# Tuning an antibody Fv against a molybdopterin synthase sulfur carrier subunit

The target is the sulfur carrier subunit of molybdopterin synthase from a Planctomycetaceae bacterium: MPRVFIPAPARDLTGGLVELDVEAVSVRRLIESLETRFPGFRDRVLEEGDLKPGLRIAIDGHISAMGLLSRLEPESEVHFLTAVGGG

The starting binder is an antibody Fv: VH: EVQLQESGPSLVKPSQTLSLTCSVTGDSSTVVLLNWIRKFPGNKLEYMGYIFYNGHTNYNPSLESRISITRDTSKNQYYLQLNSVTTEDTATYFCARKALFTNSDYWGQGTTLTVSS VL: QAVVTQESALTTSPGETVTLTCRSSTGAVTDGRALNWVQEKPDHLFTGLIGGESKRYPGVPARFSGSLIGDKAALTITGAQTEDEAIYFCALRHGRTWVFGGGTKLTVL

In silico complex, binder last:
Amino acid sequence: MPRVFIPAPARDLTGGLVELDVEAVSVRRLIESLETRFPGFRDRVLEEGDLKPGLRIAIDGHISAMGLLSRLEPESEVHFLTAVGGG
Amino acid sequence: EVQLQESGPSLVKPSQTLSLTCSVTGDSSTVVLLNWIRKFPGNKLEYMGYIFYNGHTNYNPSLESRISITRDTSKNQYYLQLNSVTTEDTATYFCARKALFTNSDYWGQGTTLTVSS
Amino acid sequence: QAVVTQESALTTSPGETVTLTCRSSTGAVTDGRALNWVQEKPDHLFTGLIGGESKRYPGVPARFSGSLIGDKAALTITGAQTEDEAIYFCALRHGRTWVFGGGTKLTVL
Repeated sequence: MPRVFIPAPARDLTGGLVELDVEAVSVRRLIESLETRFPGFRDRVLEEGDLKPGLRIAIDGHISAMGLLSRLEPESEVHFLTAVGGG
Repeated sequence: EVQLQESGPSLVKPSQTLSLTCSVTGDSSTVVLLNWIRKFPGNKLEYMGYIFYNGHTNYNPSLESRISITRDTSKNQYYLQLNSVTTEDTATYFCARKALFTNSDYWGQGTTLTVSS
Repeated sequence: QAVVTQESALTTSPGETVTLTCRSSTGAVTDGRALNWVQEKPDHLFTGLIGGESKRYPGVPARFSGSLIGDKAALTITGAQTEDEAIYFCALRHGRTWVFGGGTKLTVL
């Protein structure tokens, strides 16, 4: 299963979990699966159906140009990055 | 404008711990990943591991029992520790980073380590 | 355990198109996000060329392109130049880590 690293703005919804394995074939499906388990998750990462401004997706250490359409493999590691959250 | 510089000892004895530092300057971009790679005398590269900007680490399984990658974000410094070194750890060690806004892949100049008694 | 195989050496001429390949012992290379290409020039000068969806990194000349050909990753130099003489490494993702190939020495005569 893909491993997702929960962004700081959503960790109150996941009870402080920083990472978990989620069955998904795309980032969009990953977010919907997380929304089902943790209501409100979608609103922490999406705005009007798109990623919030300044939010980026990194897969396997590489920033994805495909955003929500990014495909996931069973070994994928998914990170949410903010423009101001470096470090 | 971004520069990476590896530093540390040039000679270490077998069974000791190697400690290297990667200093990152040119602070206009957020470091997404900091990777450690080494090049052996036979021109073979080995990926050692990374530290992600959130502190998550991932290691090459062949090194997992001996390696530690850490950081000090206040100093823009990243550290490699390799325990119980042998002559087979003789290599040139590189750090390489990927930045958030440019998606760039910058490498340091490397630092050569010899493990010899 | 995974072995990544590259041609040991290739020779080309200025203006010609040359393709370097990168193969995994564990199966076909099917995901362009699971590969990186780097160039090494003398005195350990490493430059990242291609990564993530086979995209050129900023500042990399347009003559470099990454693709998947058959079961392998490929780096193509369209209109090779004398300064392209270098060693080219690919790295393929295996599990949650990376495995480098042995490198291809490209000579441009």

Binder residues carry H: for the heavy chain or L: for the light chain, and target residues have no prefix. Numbering is sequential along each chain. Every structure and outcome here is a prediction, and none rests on a binding measurement.

The site has a hydrophobic patch around I63, L81 and A83, a loop containing D60, G61 and H62, and an acidic stretch through E73, E75 and E77. At the start, the heavy-chain loops cover L81 and reach G61, H62, E77 and H79, while CDR-L3 arginines face the acidic residues. Each round makes one swap in the current lead, the best design so far, and is judged against it.

## 1. Position L:93

Swapping R to Y at position L:93 is predicted to be damaging. In CDR-L3, L:R93 forms a salt bridge with D60 and a hydrogen bond to the E75 backbone. The variant cannot be placed reliably on the target, so its contacts are unknown, but losing the positive charge beside D60 is a plausible cause. Arginine stays.

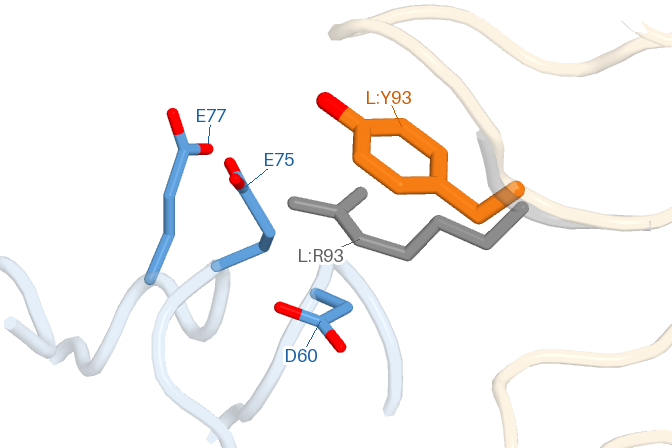
R to Y at position L:93, overlaid on the earlier pose, with the old side chain gray, the new one orange and target D60, E75 and E77 blue. Throughout, dashed lines are the polar contacts of just the one model drawn; only those that persist from model to model count as bonds in the text.

## 2. Position L:32

Changing G to L at position L:32 is predicted to be highly advantageous. Neither residue keeps a contact with the target from this CDR-L1 position. Elsewhere, H:V31 gains L81, H:L100 moves from L81 and A83 to G61 and I63, and L:R33 stops resting against R71. Leucine restricts the backbone more than glycine does, so it may favor a loop shape that seats the Fv better. This variant becomes the current lead.

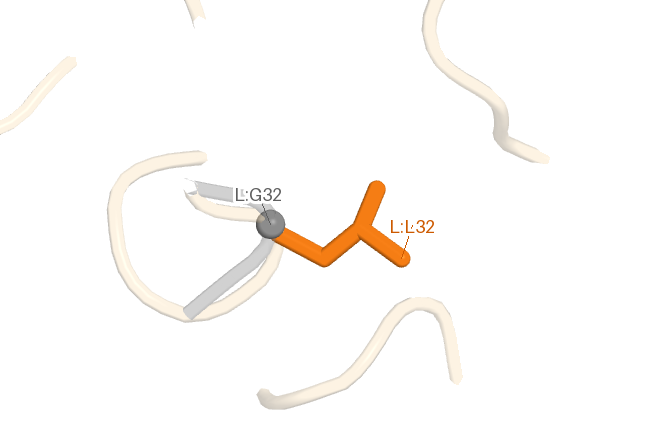
G to L at position L:32, with no target residue close enough to draw.

## 3. Position H:98

With K to L at position H:98, the design is expected to be a much weaker binder. The CDR-H3 lysine lies against H62, whereas the leucine variant has no dependable modelled placement. A shorter, branched, uncharged side chain may be unable to reproduce that fit. The swap is dropped.

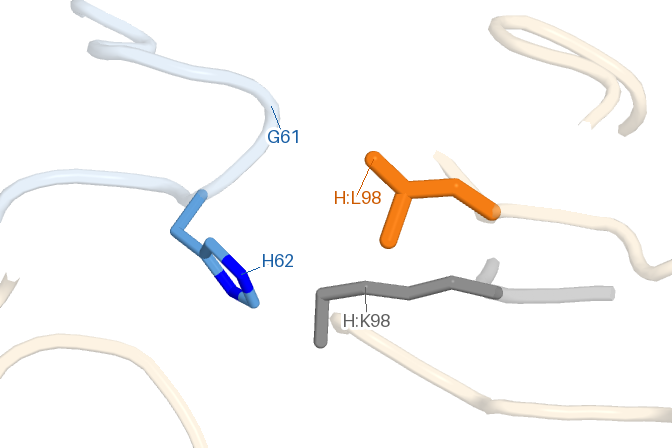
K to L at position H:98, beside target G61 and H62.

## 4. Position H:34

The swap of L to W at position H:34 is predicted to stabilize the complex. This CDR-H1 residue has no lasting target contact before or after. Its neighbor H:L33 now meets G61, and L:R96 settles against E77 while giving up a hydrogen bond to the S76 backbone. The larger ring may act by adjusting packing within the Fv. Tryptophan is carried forward.

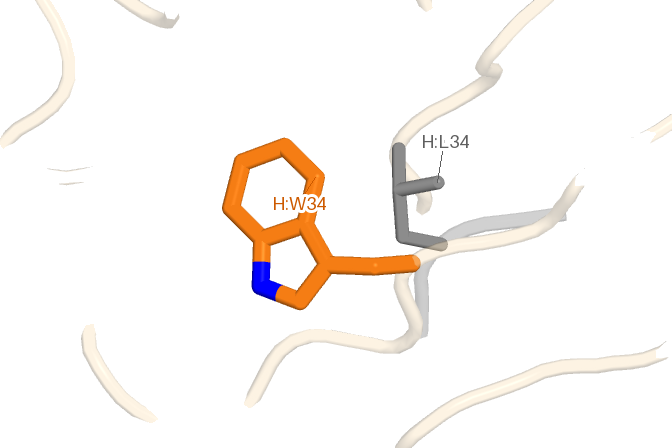
L to W at position H:34, with no target residue in drawing range.

## 5. Position H:98

Repeated in the updated lead, K to L at position H:98 is again predicted to be severely damaging. Here lysine hydrogen-bonds to H62 and the G61 backbone, which a leucine side chain cannot do. The variant's placement is once more uncertain, but both attempts suggest that this loop favors lysine's reach and polar tip. Lysine remains.

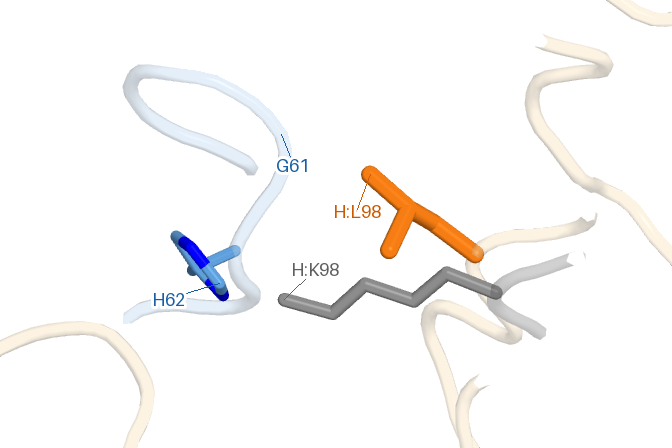
K to L at position H:98, shown with target G61 and H62.

## 6. Position L:96

Changing R to N at position L:96 is predicted to destabilize the complex greatly. This CDR-L3 arginine forms a salt bridge with E77, hydrogen-bonds to the backbones of M1, P74 and E75, and lies against R3 despite their like charges. Asparagine only grazes E75, and L:R93 also loses its bond to that residue's backbone. The short amide probably cannot span the gap, and the current lead stands.

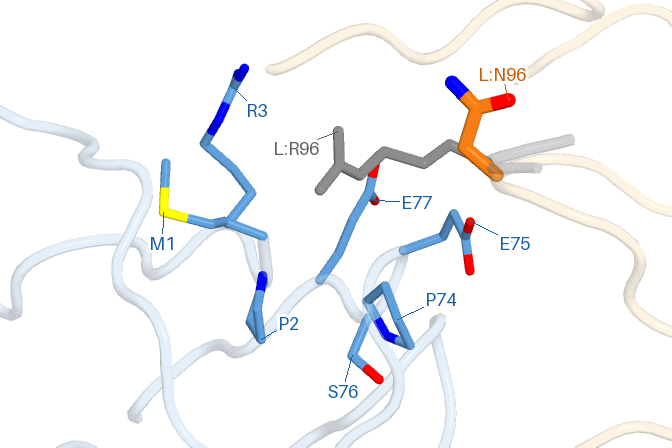
R to N at position L:96, among target residues including M1, R3, P74, E75 and E77.

## 7. Position L:52

With G to Y at position L:52, the Fv is expected to be a weaker binder. The CDR-L2 glycine hydrogen-bonds to H62 through its backbone, and tyrosine replaces that bond with packing. L:R33 regains its packing with R71, but H:L33 leaves G61. The added bulk apparently fails to repay the lost bond, so glycine is kept.

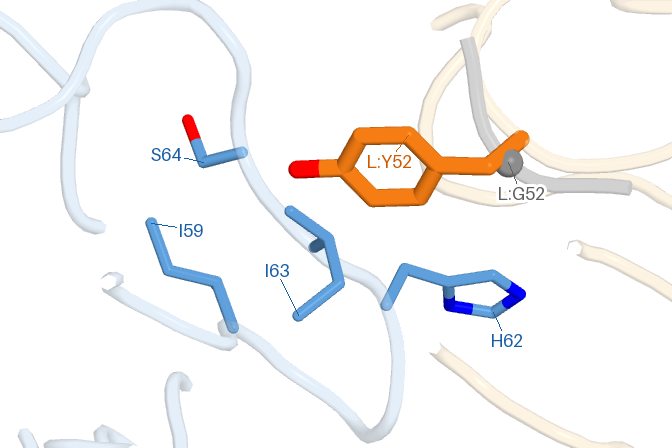
G to Y at position L:52, near target I59, H62, I63 and S64.

## 8. Position L:93

Swapping R to N at position L:93 is predicted to be very damaging. Arginine now makes salt bridges with D60 and E77 and bonds to the E75 backbone, while asparagine hardly reaches D60. L:R96 loses its E77 salt bridge too, and new contacts from H:H56 to V18 and L:G95 to E75 do not compensate. Together with round 1, this points to a need for a long, positive side chain. The swap is discarded.

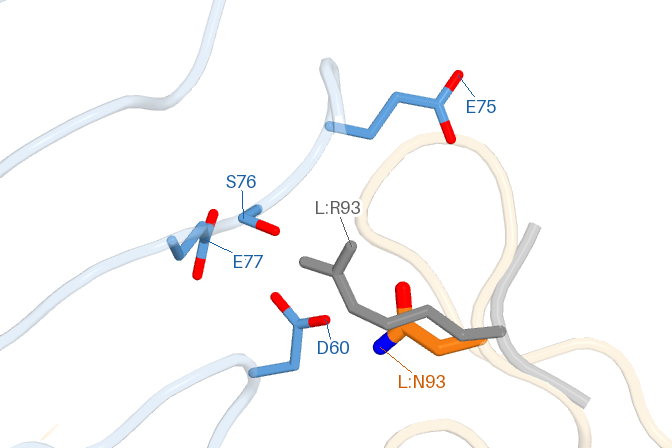
R to N at position L:93, with target D60, E75, S76 and E77.

## 9. Position H:105

The change of D to Y at position H:105 is predicted to be advantageous. Neither side chain engages the target steadily from this part of CDR-H3. H:H56 gains packing and a hydrogen bond with E77, while L:R93 loses its E77 salt bridge, H:L33 loosens from G61 and H:F52 leaves L81. These mixed shifts do not clearly explain the gain. Tyrosine joins the current lead.

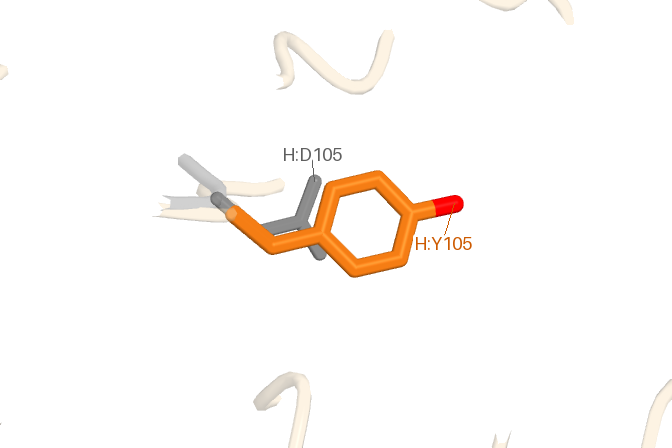
D to Y at position H:105, with no target residue near enough to show.

## 10. Position L:95

Changing G to H at position L:95 is predicted to be tolerated, with essentially no effect. The CDR-L3 glycine skims E75, and histidine makes a backbone hydrogen bond to it. An extra bond need not help, perhaps because it replaces one to water. The current lead keeps glycine.

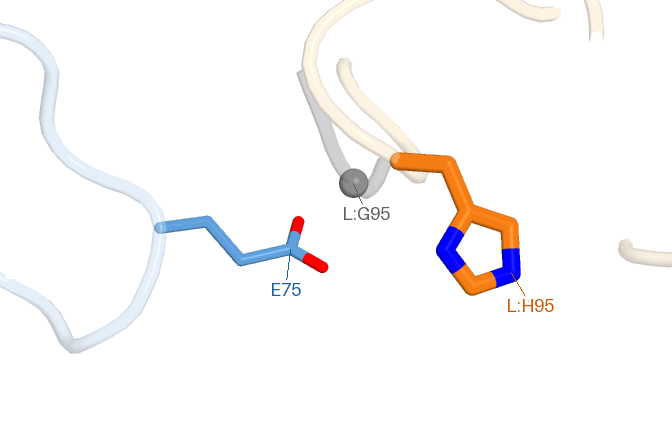
G to H at position L:95, next to target E75.

## 11. Position H:100

The swap of L to I at position H:100 is predicted to destabilize the complex. Both isomers sit against G61 and I63 from CDR-H3, so the contacts do not explain the difference. Isoleucine branches closer to the backbone and may fit this loop less comfortably. Leucine stays.

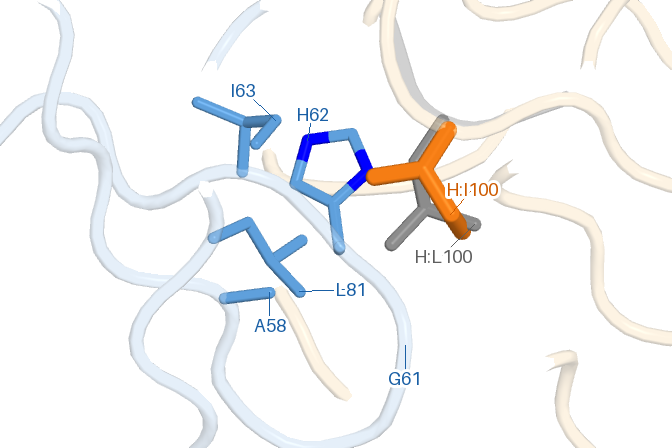
L to I at position H:100, with target A58, G61, H62, I63 and L81.

## 12. Position L:96

With R to Y at position L:96, the design is expected to be a weaker binder. Tyrosine retains the bond to the M1 backbone and lies against R3 and E75, but lacks the E77 salt bridge and the E75 backbone bond. CDR-H2 also rearranges, with H:Y50 and H:F52 gaining contacts as H:N54 and H:H56 lose some. Set beside round 6, this suggests that size recovers part of arginine's role while charge still matters. Arginine is retained.

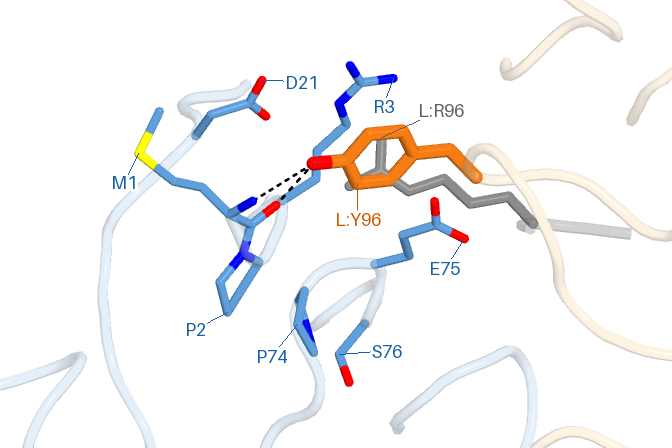
R to Y at position L:96, near target residues including M1, R3 and E75.

## 13. Position H:58

Swapping N to E at position H:58 is predicted to be severely damaging. The CDR-H2 asparagine hydrogen-bonds to E77. No trustworthy pose emerges for the variant, but glutamate would replace a hydrogen-bond donor with a negative charge beside another, making repulsion a likely cause. The current lead is unchanged.

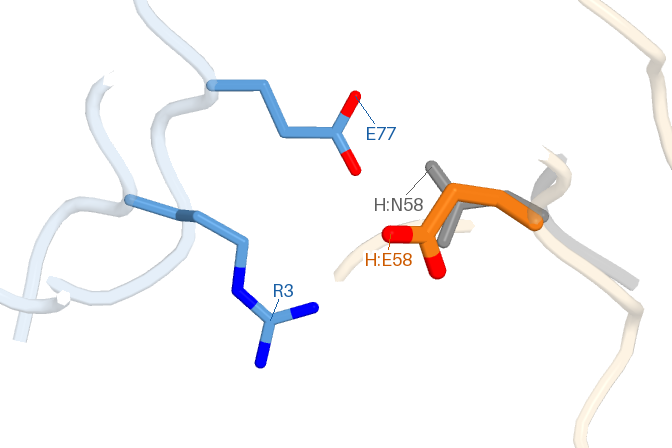
N to E at position H:58, beside target R3 and E77.

## 14. Position L:34

Changing A to I at position L:34 is predicted to destabilize the complex sharply. Alanine has no persistent target contact, and isoleucine only brushes H62. Nearby in CDR-L1, L:R33 loses its bond to the R71 backbone, L:T30 bonds to E73, and L:L32 meets R71 and E73. The extra bulk may push the loop into a poorer arrangement despite these new contacts. Alanine remains.

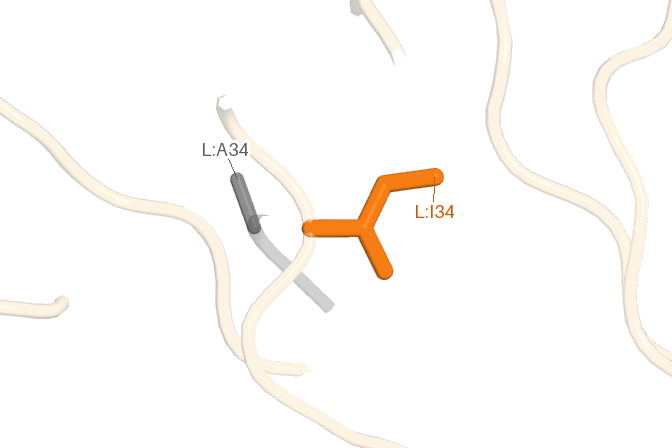
A to I at position L:34, with no target residue close enough to draw.

## 15. Position H:33

The swap of L to N at position H:33 is predicted to be damaging. The CDR-H1 leucine touches G61 only lightly, and asparagine holds no contact. H:K98 also loses its bond to the G61 backbone, so leucine may help to position that lysine. The swap is not kept.

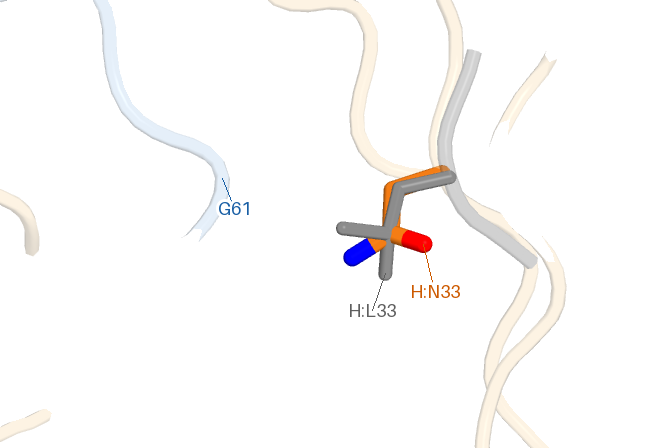
L to N at position H:33, near target G61.

## 16. Position L:35

Changing L to Q at position L:35 is predicted to be tolerated but neutral. Neither residue holds a target contact from the end of CDR-L1, and H:F52 regains L81 without evident benefit. The current lead keeps leucine.

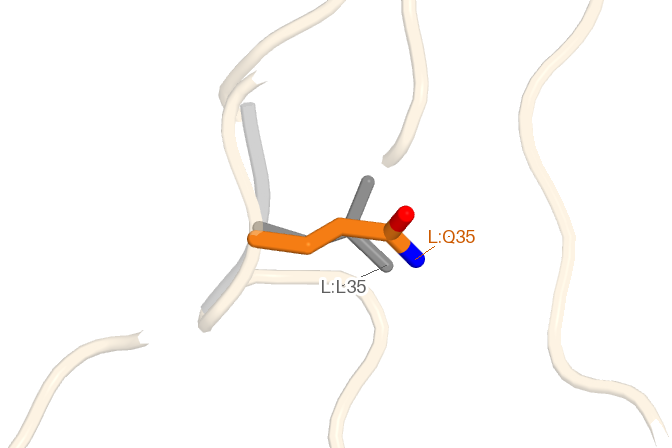
L to Q at position L:35, with no target residue in drawing range.

## The resulting design

The best design overall is the lead from round 9: VH: EVQLQESGPSLVKPSQTLSLTCSVTGDSSTVVLWNWIRKFPGNKLEYMGYIFYNGHTNYNPSLESRISITRDTSKNQYYLQLNSVTTEDTATYFCARKALFTNSYYWGQGTTLTVSS VL: QAVVTQESALTTSPGETVTLTCRSSTGAVTDLRALNWVQEKPDHLFTGLIGGESKRYPGVPARFSGSLIGDKAALTITGAQTEDEAIYFCALRHGRTWVFGGGTKLTVL

It combines G to L at position L:32, L to W at position H:34 and D to Y at position H:105. Its interface is modelled with confidence, and it is expected to be a much stronger binder than the start. None of the new residues contacts the target steadily, so their benefits are probably indirect.

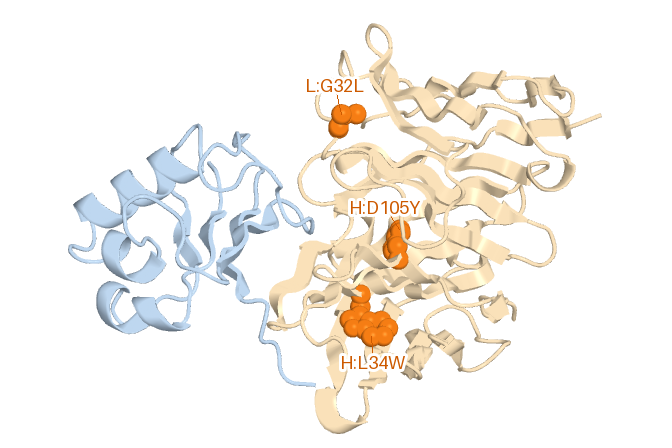
The whole final complex, with the target pale blue, the binder pale orange and side chains that differ from the start as orange spheres.

## What this target wants

The predictions favor long, positive side chains facing the polar part of the site: L:R93 at D60, L:R96 at E77 and the M1 and E75 backbones, and H:K98 at the G61 backbone. Beside E77, they prefer a neutral hydrogen-bond donor at H:58. On the hydrophobic side, they favor leucine at H:100 against G61 and I63. H:V31, H:Y53 and H:F101 cover L81, and H:Y50, H:F52, H:N54 and H:H56 engage E77 or H79, although no swap tests these positions.

Behind the interface, the predictions favor leucine at L:32 and H:33 and aromatic residues at H:34 and H:105. They argue against removing the positive anchors, placing an acid beside E77, or enlarging the small residues at L:34 and L:52.